# Shaping a minibinder against a bacterial transglutaminase-like protein

The target is a bacterial protein containing a transglutaminase-like domain. Its binding site combines helices, strands and loops, and is rich in aromatic and other nonpolar side chains, with some arginines among them. All structures here are modelled, and designs are judged by predicted interface scores, not by measured affinities.

Target sequence: MKEFLQPGRYIDSAHPAVIEFAARNSSGNTERERAVSLYYAVRDAIRYNPFLDFSRDEAYRASACLAAGEGFCVGKAALLAACARAEGIAARVGFADVKNHLTTPALRERMGTDLFVYHGYAELLLEDKWVKATPAFNLALCRRFGVKPLEFDGREDSIFHPFDEQDRRHMEYLRDRGSHADVPAAEIMQAFREAYPVLYGLGKDAAKERFG

Starting 68-residue binder: REERLARIRAMGYTKEQVIFLFVMVRSPLGNVTPEAFLEYAFPDFTPEEVYEALGFTDDDIAFMNSFR

Predicted complex (target, then binder):
């Protein structure tokens, strides 16, 4: 239990910026209410950006995600967990390998794989139950894409729905990678390197492009 | 025009990276058109400018459109 309240290397809940952000965005009289407030703050104040250098620690560290104002599913999950811990709420990060059956054959043919490894989400201990929260896709992004954002009430798991409206399998959670007190960044980097060689080199010149 | 295309190329993403990330983003959200994704990822540029700058072939564009 203590391990889910203590700062980690990547879930760096003691970082001053994380503490300040969490305190500013924690509202309500109960842990659940404060957790819900933190969820929406992380979901919507931090832009989802998959154009990251996945070989760098910054992609996986809560304080780096906050400072950049953007991140992908792992970084945003780490930030939510770090904010929760800063506010005294036990939190951890979970990972699963997922497959979208509607895109799988095309993805396999073009990219060499049909599996999205290490999809990340936060887990918060609320009302004696670990509740999953997926703060990855911000409201502004969802509005632009014409999709509904994931809601979180602190009681029911907030995860992607496994079936579409025609009851066809849309998303399948294939492999539980477990729950972790800190982001297993080295393992994730290795898995990305093996599954997605096309991602290496992503953003090499992005740091040089300061304009436009 | 050529200056704008050079700006896109300077961002350092390959065509294959852009296609992969489109599919990766679309997968959990389910209803993302190629145009919406490209406008989100490259807000200063049109999809046509991105396609030209990164060397998308007709087959590449057909692949993107298969997710409509």
């Amino acid at each position: 239990m203590k391990e889910f309240l203590q700062p980690g290397r990547y879930i760096d809940s003691a970082h001053p910026a994380v503490i300040e952000f969490a305190a500013r965005n924690s509202s309500g009289n109960t842990e659940r209410e404060r957790a819900v407030s933190l969820y929406y703050a992380v979901r919507d104040a931090i832009r989802y950006n998959p154009f990251l250098d996945f070989s760098r620690d910054e992609a996986y560290r809560a304080s780096a995600c906050l400072a950049a104002g953007e991140g992908f599913c792992v970084g945003k999950a780490a930030l939510l967990a770090a904010c929760a811990r800063a506010e005294g709420i036990a939190a951890r990060v979970g990972f699963a390998d997922v497959k979208n059956h509607l895109t799988t054959p095309a993805l396999r043919e073009r990219m060499g794989t049909d599996l999205f490894v290490y999809h990340g989400y936060a887990e918060l201990l609320l009302e004696d139950k670990w509740v999953k929260a997926t703060p990855a896709f911000n409201l502004a992004l969802c509005r632009r894409f014409g999709v509904k954002p994931l809601e979180f009430d602190g009681r029911e798991d907030s995860i992607f729905h496994p079936f579409d409206e025609q009851d066809r399998r849309h998303m399948e959670y294939l492999r539980d990678r477990g729950s972790h007190a800190d982001v297993p960044a080295a393992e994730i980097m290795q898995a990305f390197r093996e599954a997605y060689p096309v991602l290496y080199g992503l953003g090499k010149d992005a740091a040089k492009e300061r304009f436009g | 025009r050529e200056e704008r295309l050079a700006r896109i190329r300077a961002m350092g993403y390959t065509k294959e990276q852009v296609i992969f990330l489109f599919v990766m983003v679309r997968s959990p959200l389910g209803n993302v058109t190629p145009e919406a994704f490209l406008e989100y990822a490259f807000p200063d540029f049109t999809p046509e400018e991105v396609y030209e700058a990164l060397g998308f072939t007709d087959d590449d564009i057909a692949f993107m459109n298969s997710f409509r």

Each design is built from, and compared with, the best one so far, called the reference. Substitutions are always in the binder, and the residues they contact are the target's.

## The loop before helix 2 and its neighboring helices

What does Y13R do? Binder Tyr13, in a loop, rests against target Phe51, Leu202 and Gly203.

Result: The design is superior by the score and becomes the reference. Arg13 keeps only Phe51, which binder Val18 now also touches. These contacts do not explain the gain.

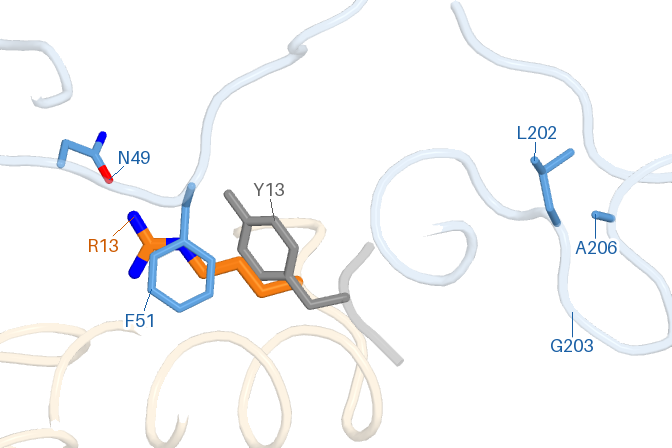
Y13R near target Phe51, Leu202 and Gly203, with the old side chain gray, the new one orange and target residues blue. These views use one predicted model apiece and draw its polar contacts as dashes; the discussion ignores those that don't recur across predictions.

How does M24I+Y40H compare? Met24, in binder helix 2, touches target Phe116 and Tyr196. Tyr40, in helix 3, lies against Arg47, Leu141, Arg144 and Phe145 and hydrogen-bonds to Arg47 and Tyr48.

Result: Computed binding goes down. Ile24 loses Tyr196, and His40 loses Arg47 and Tyr48. Shorter reach at either position may be responsible.

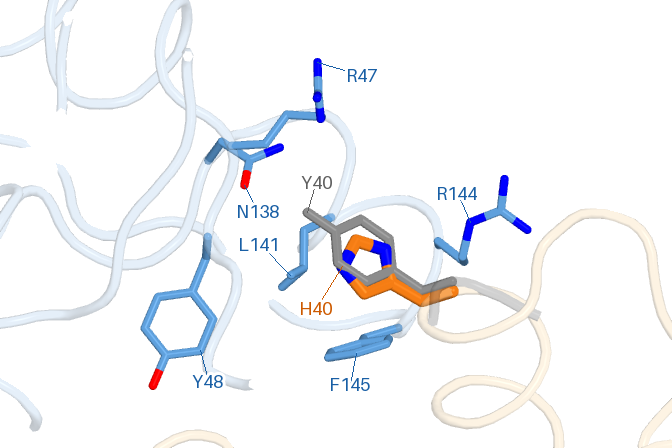
Y40H beside target Arg47, Tyr48, Leu141, Arg144 and Phe145.

What follows from R13Y+E39D? Binder Arg13 touches target Phe51, while Glu39 in helix 3 only grazes Arg144.

Result: The pair underperforms in silico. Both positions keep their contacts, but the binder shifts on the target, leaving the cause unclear.

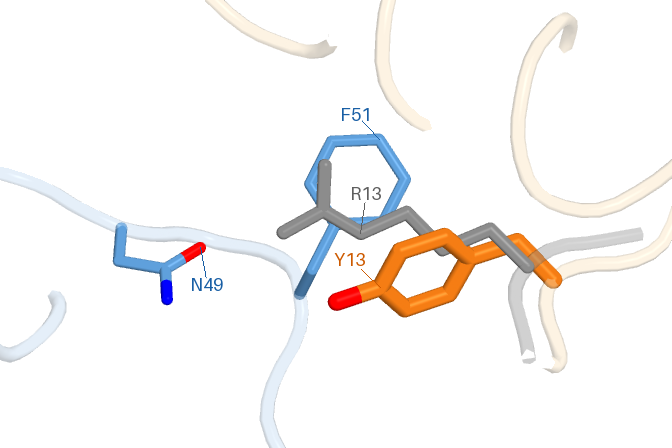
R13Y beside target Asn49 and Phe51.

What about P28L+Y40E? Pro28, in binder helix 2, meets target Phe137, and Tyr40 spans the patch from Arg47 to Phe145.

Result: Computed binding goes up, and both substitutions are carried forward. In a shifted pose, Leu28 adds Phe160. Glu40 gives up the hydrogen bonds to Arg47 and Tyr48, but forms a salt bridge with Arg144 and reaches Phe211 and Gly212. Charge pairing and extra nonpolar contact could each contribute.

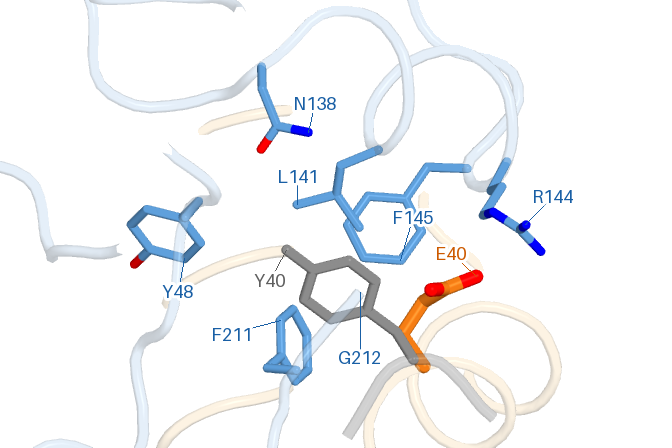
Y40E among target Leu141, Arg144, Phe145, Phe211 and Gly212.

How does R13Y fare alone in this pose? Binder Arg13 now touches target Phe51, Ala206 and Glu209, and hydrogen-bonds to the backbone of Ala206, Glu209 and Arg210.

Result: It is far inferior by the score. Tyr13 retains only Phe51. Arginine's long, flexible side chain probably offers backbone carbonyls a set of hydrogen-bond donors that tyrosine cannot match.

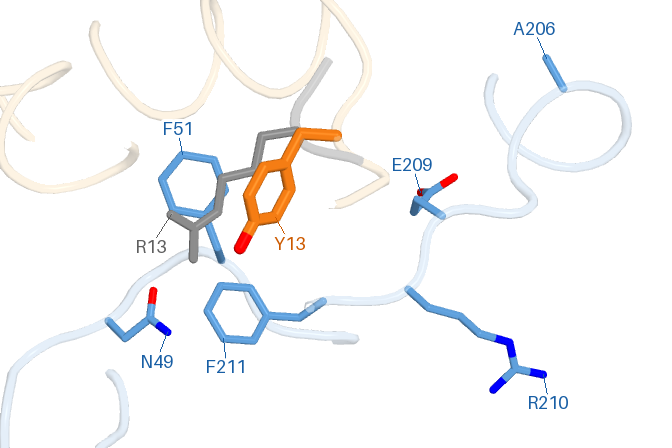
R13Y near target Phe51, Ala206, Glu209 and Arg210.

## Helix 3 and the surface around Phe51

What happens with A41E? Binder Ala41 sits against target Phe51 and Phe211.

Result: The design underperforms in silico. Glu41 forms a salt bridge with Arg47 and touches Pro50 and Phe51, but loses Phe211. Elsewhere, binder Lys15 comes close to the like-charged target Arg110. The new salt bridge may not repay the cost of fitting a larger, charged group beside aromatic rings.

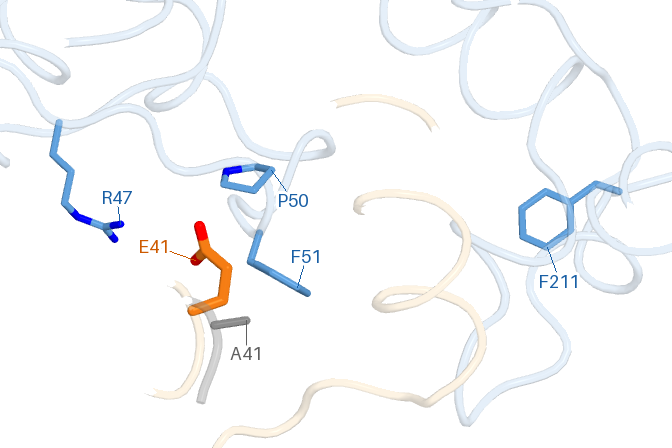
A41E among target Arg47, Pro50, Phe51 and Phe211.

And A41V, which puts a branched nonpolar side chain where binder Ala41 meets the same rings?

Result: Computed binding falls sharply. Val41 keeps target Phe51 but loses Phe211. Since glutamate loses that contact too, size seems to matter here whatever the charge.

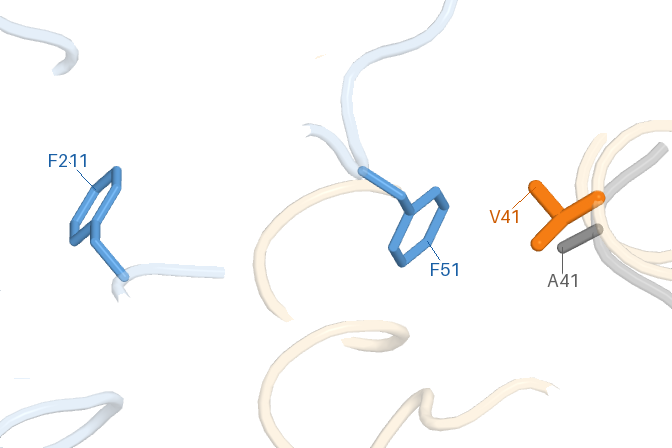
A41V beside target Phe51 and Phe211.

What does E40D+A41L do? Binder Glu40 pairs with target Arg144 and touches Leu141, Phe145, Phe211 and Gly212, while Ala41 contacts Phe51 and Phe211.

Result: The pair is far inferior by the score, and the model cannot place the binder reliably. Crowding by leucine would fit the other substitutions at 41, though the shorter aspartate may also matter.

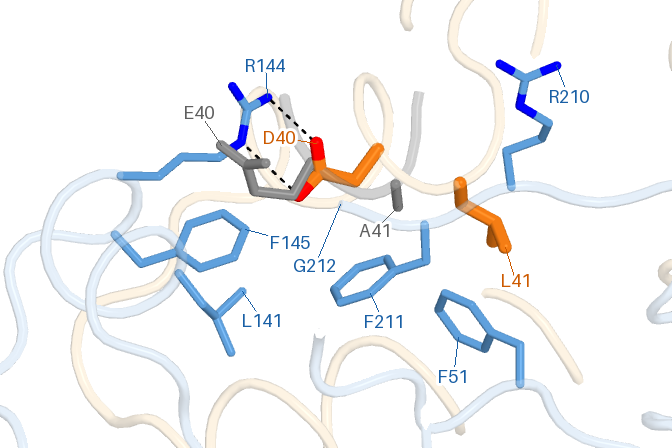
E40D+A41L with target Phe51, Arg144, Phe145 and Phe211.

How does V32M+F37I compare? Val32, in a binder loop, touches target Phe145, and Phe37 in helix 3 lies against Phe51 and Phe211.

Result: It underperforms by a wide margin in silico. Met32 still meets Phe145, but Ile37 leaves both its former partners for Phe145. Losing that aromatic packing is a plausible cause, although neither substitution is tested alone.

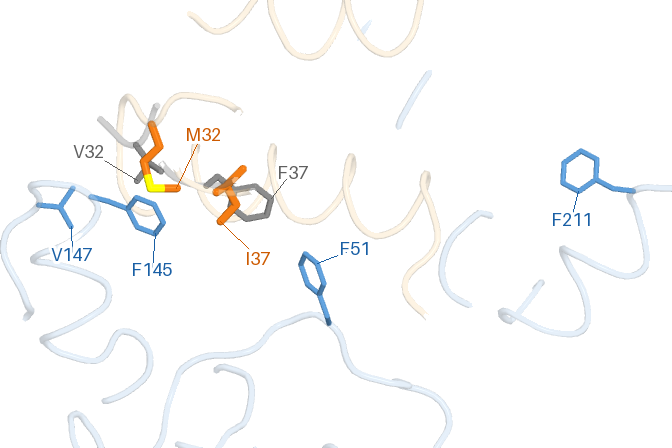
V32M+F37I near target Phe51, Phe145 and Phe211.

## Helix 2 and the surface around Phe116

What comes of L21N+L28F? Binder Leu21 rests on target Pro50 and Phe51, and Leu28 on Phe137 and Phe160.

Result: The design outperforms in silico and becomes the reference. Asn21 keeps both contacts and adds a hydrogen bond to the Pro50 backbone. Phe28 leaves Phe160 and settles among Val98, Phe116, His119, Phe137 and Met171. The ring appears to fill a largely nonpolar pocket, though the hydrogen bond may share the credit.

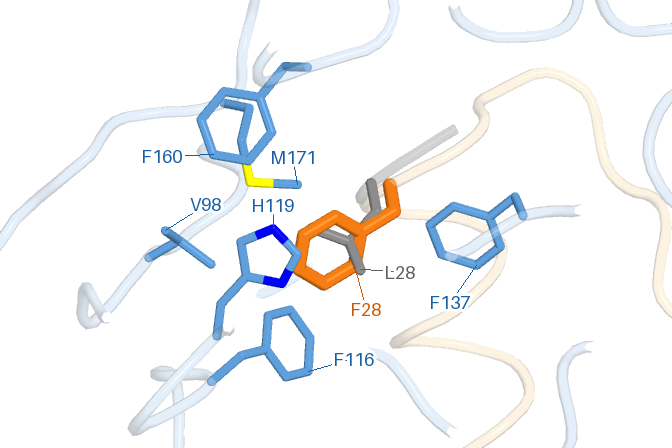
L28F among target Val98, Phe116, His119, Phe137 and Met171.

What about E16Q+A36Q? Binder Glu16 lies against target Met111 and Val198, and Ala36 in helix 3 touches Phe145.

Result: Computed binding goes down. Gln36 adds a hydrogen bond to the Phe145 backbone, but Gln16 loses both partners and only brushes Leu199. Binder Phe20 also loses target Leu107, so looser packing along helix 2 may outweigh the new bond.

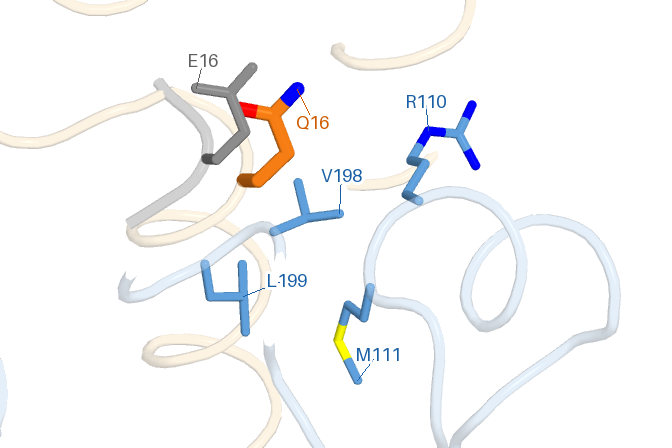
E16Q near target Arg110, Met111, Val198 and Leu199.

How does V23A+L29F fare? Binder Val23 contacts target Thr103 and Leu107, while Leu29 sits among Phe137, Phe145, Val147 and His161.

Result: This pair is inferior by the score. Ala23 makes only glancing contact with Leu107 and Phe116, and Phe29 trades Phe145 and His161 for Cys142 and Phe160. Alanine may leave a gap, or the ring may fit less well than leucine.

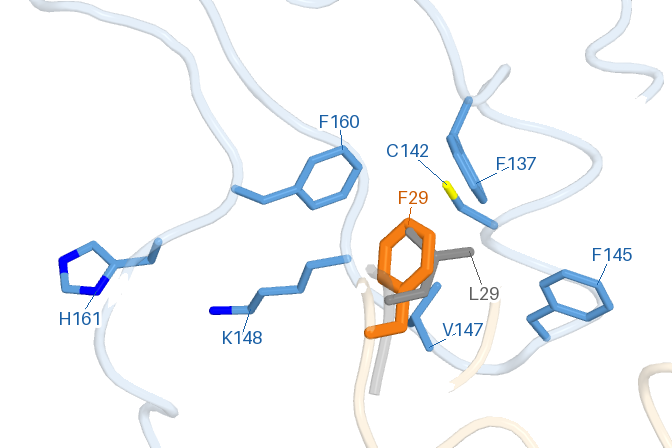
L29F among target Phe137, Cys142, Phe145, Val147 and Phe160.

What does R13I+S27E do? Binder Arg13 touches target Phe51, Ala206 and Glu209 and hydrogen-bonds to the backbone of Glu209 and Arg210. Ser27 lies against Asn100 and Phe116, hydrogen-bonding to Asn100 and Thr103.

Result: Computed binding drops steeply, and the pose shifts. Ile13 keeps only Phe51, while Glu27 exchanges serine's hydrogen bonds for bonds to His101. The loss at 13 echoes R13Y, but Glu27 may add to the damage.

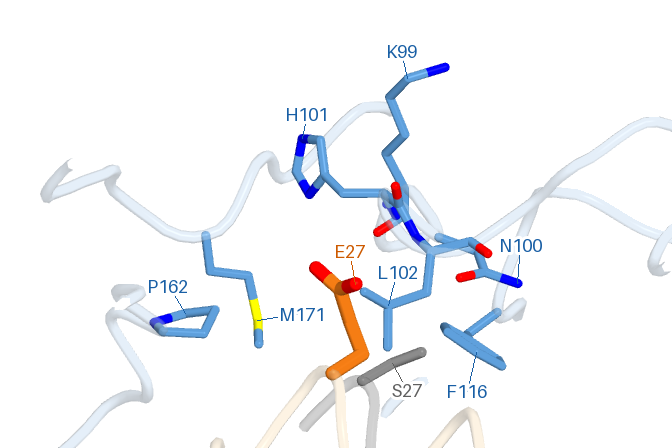
S27E near target Asn100, His101 and Phe116.

What follows from N21D+F28I? Binder Asn21 hydrogen-bonds to the target Pro50 backbone, and Phe28 occupies the pocket lined by Val98, Phe116, His119, Phe137 and Met171.

Result: The design underperforms in silico. Asp21 still touches Pro50 and Phe51 but loses the bond, as expected of a carboxylate with no hydrogen to donate. Ile28 reaches only Phe137 and Phe160, as leucine did. Either loss could explain the decline.

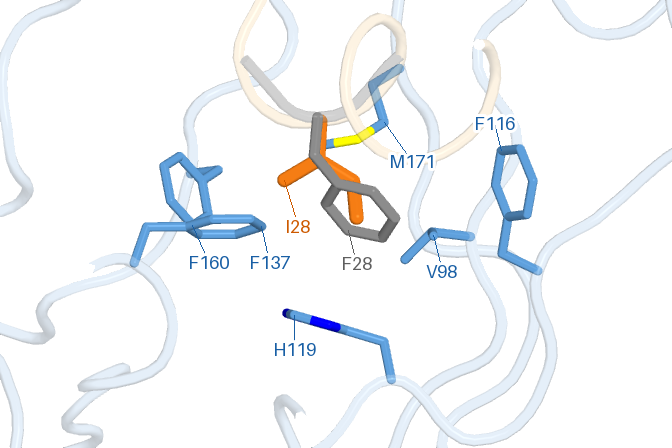
F28I beside target Val98, Phe116, His119, Phe137 and Phe160.

How does M24Y compare? Binder Met24 rests on target Phe116.

Result: Computed binding is essentially unchanged, so the reference stays. Tyr24 keeps Phe116 and hydrogen-bonds to His119, while binder Glu16 loses target Met111. The gain and loss may cancel.

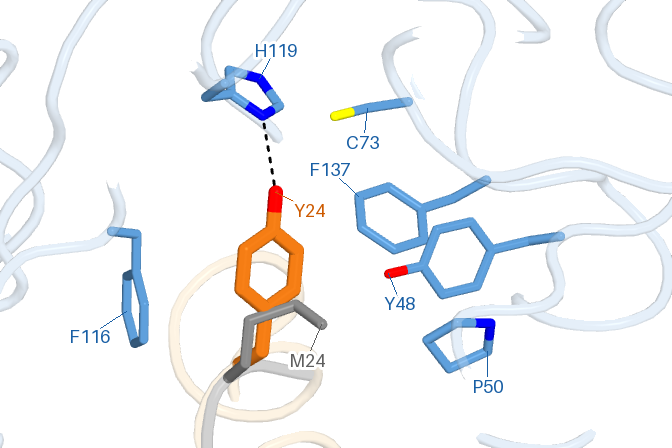
M24Y near target Phe116 and His119.

## The interface as a whole

The best design carries Y13R+L21N+P28F+Y40E. It is far superior to the start by the score, and its interface is predicted with confidence.

Final sequence: REERLARIRAMGRTKEQVIFNFVMVRSFLGNVTPEAFLEEAFPDFTPEEVYEALGFTDDDIAFMNSFR

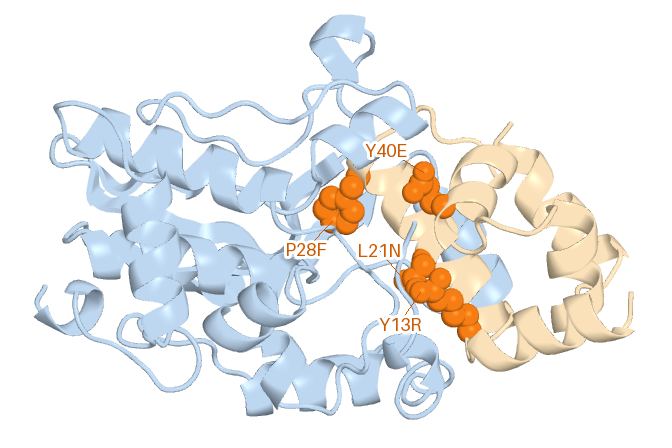
The final complex, with the target pale blue, the binder pale orange and side chains that differ from the start as orange spheres.

The predictions favor a broad nonpolar face on binder helix 2. Phe20 and Val23 cover the region around target Leu107, Phe28 fills the pocket by Phe116 and Phe137, and Leu29 meets Phe145 and Val147. Position 24 accepts methionine or tyrosine. In helix 3, the favored residues against target Phe51 and Phe211 are an aromatic at 37 and a small alanine at 41.

The favored polar residues have specific partners. Binder Arg13 bonds to the target backbone at Glu209 and Arg210, Asn21 to the Pro50 backbone, and Ser27 to Asn100 and Thr103, while Glu40 pairs with Arg144. Single substitutions support Arg13 and Ala41 most directly; the other preferences rest on paired changes or modelled contacts.

The predictions argue against replacing Arg13, enlarging Ala41, or giving up the rings at 28 and 37. They also warn against sacrificing established packing for an extra salt bridge or hydrogen bond.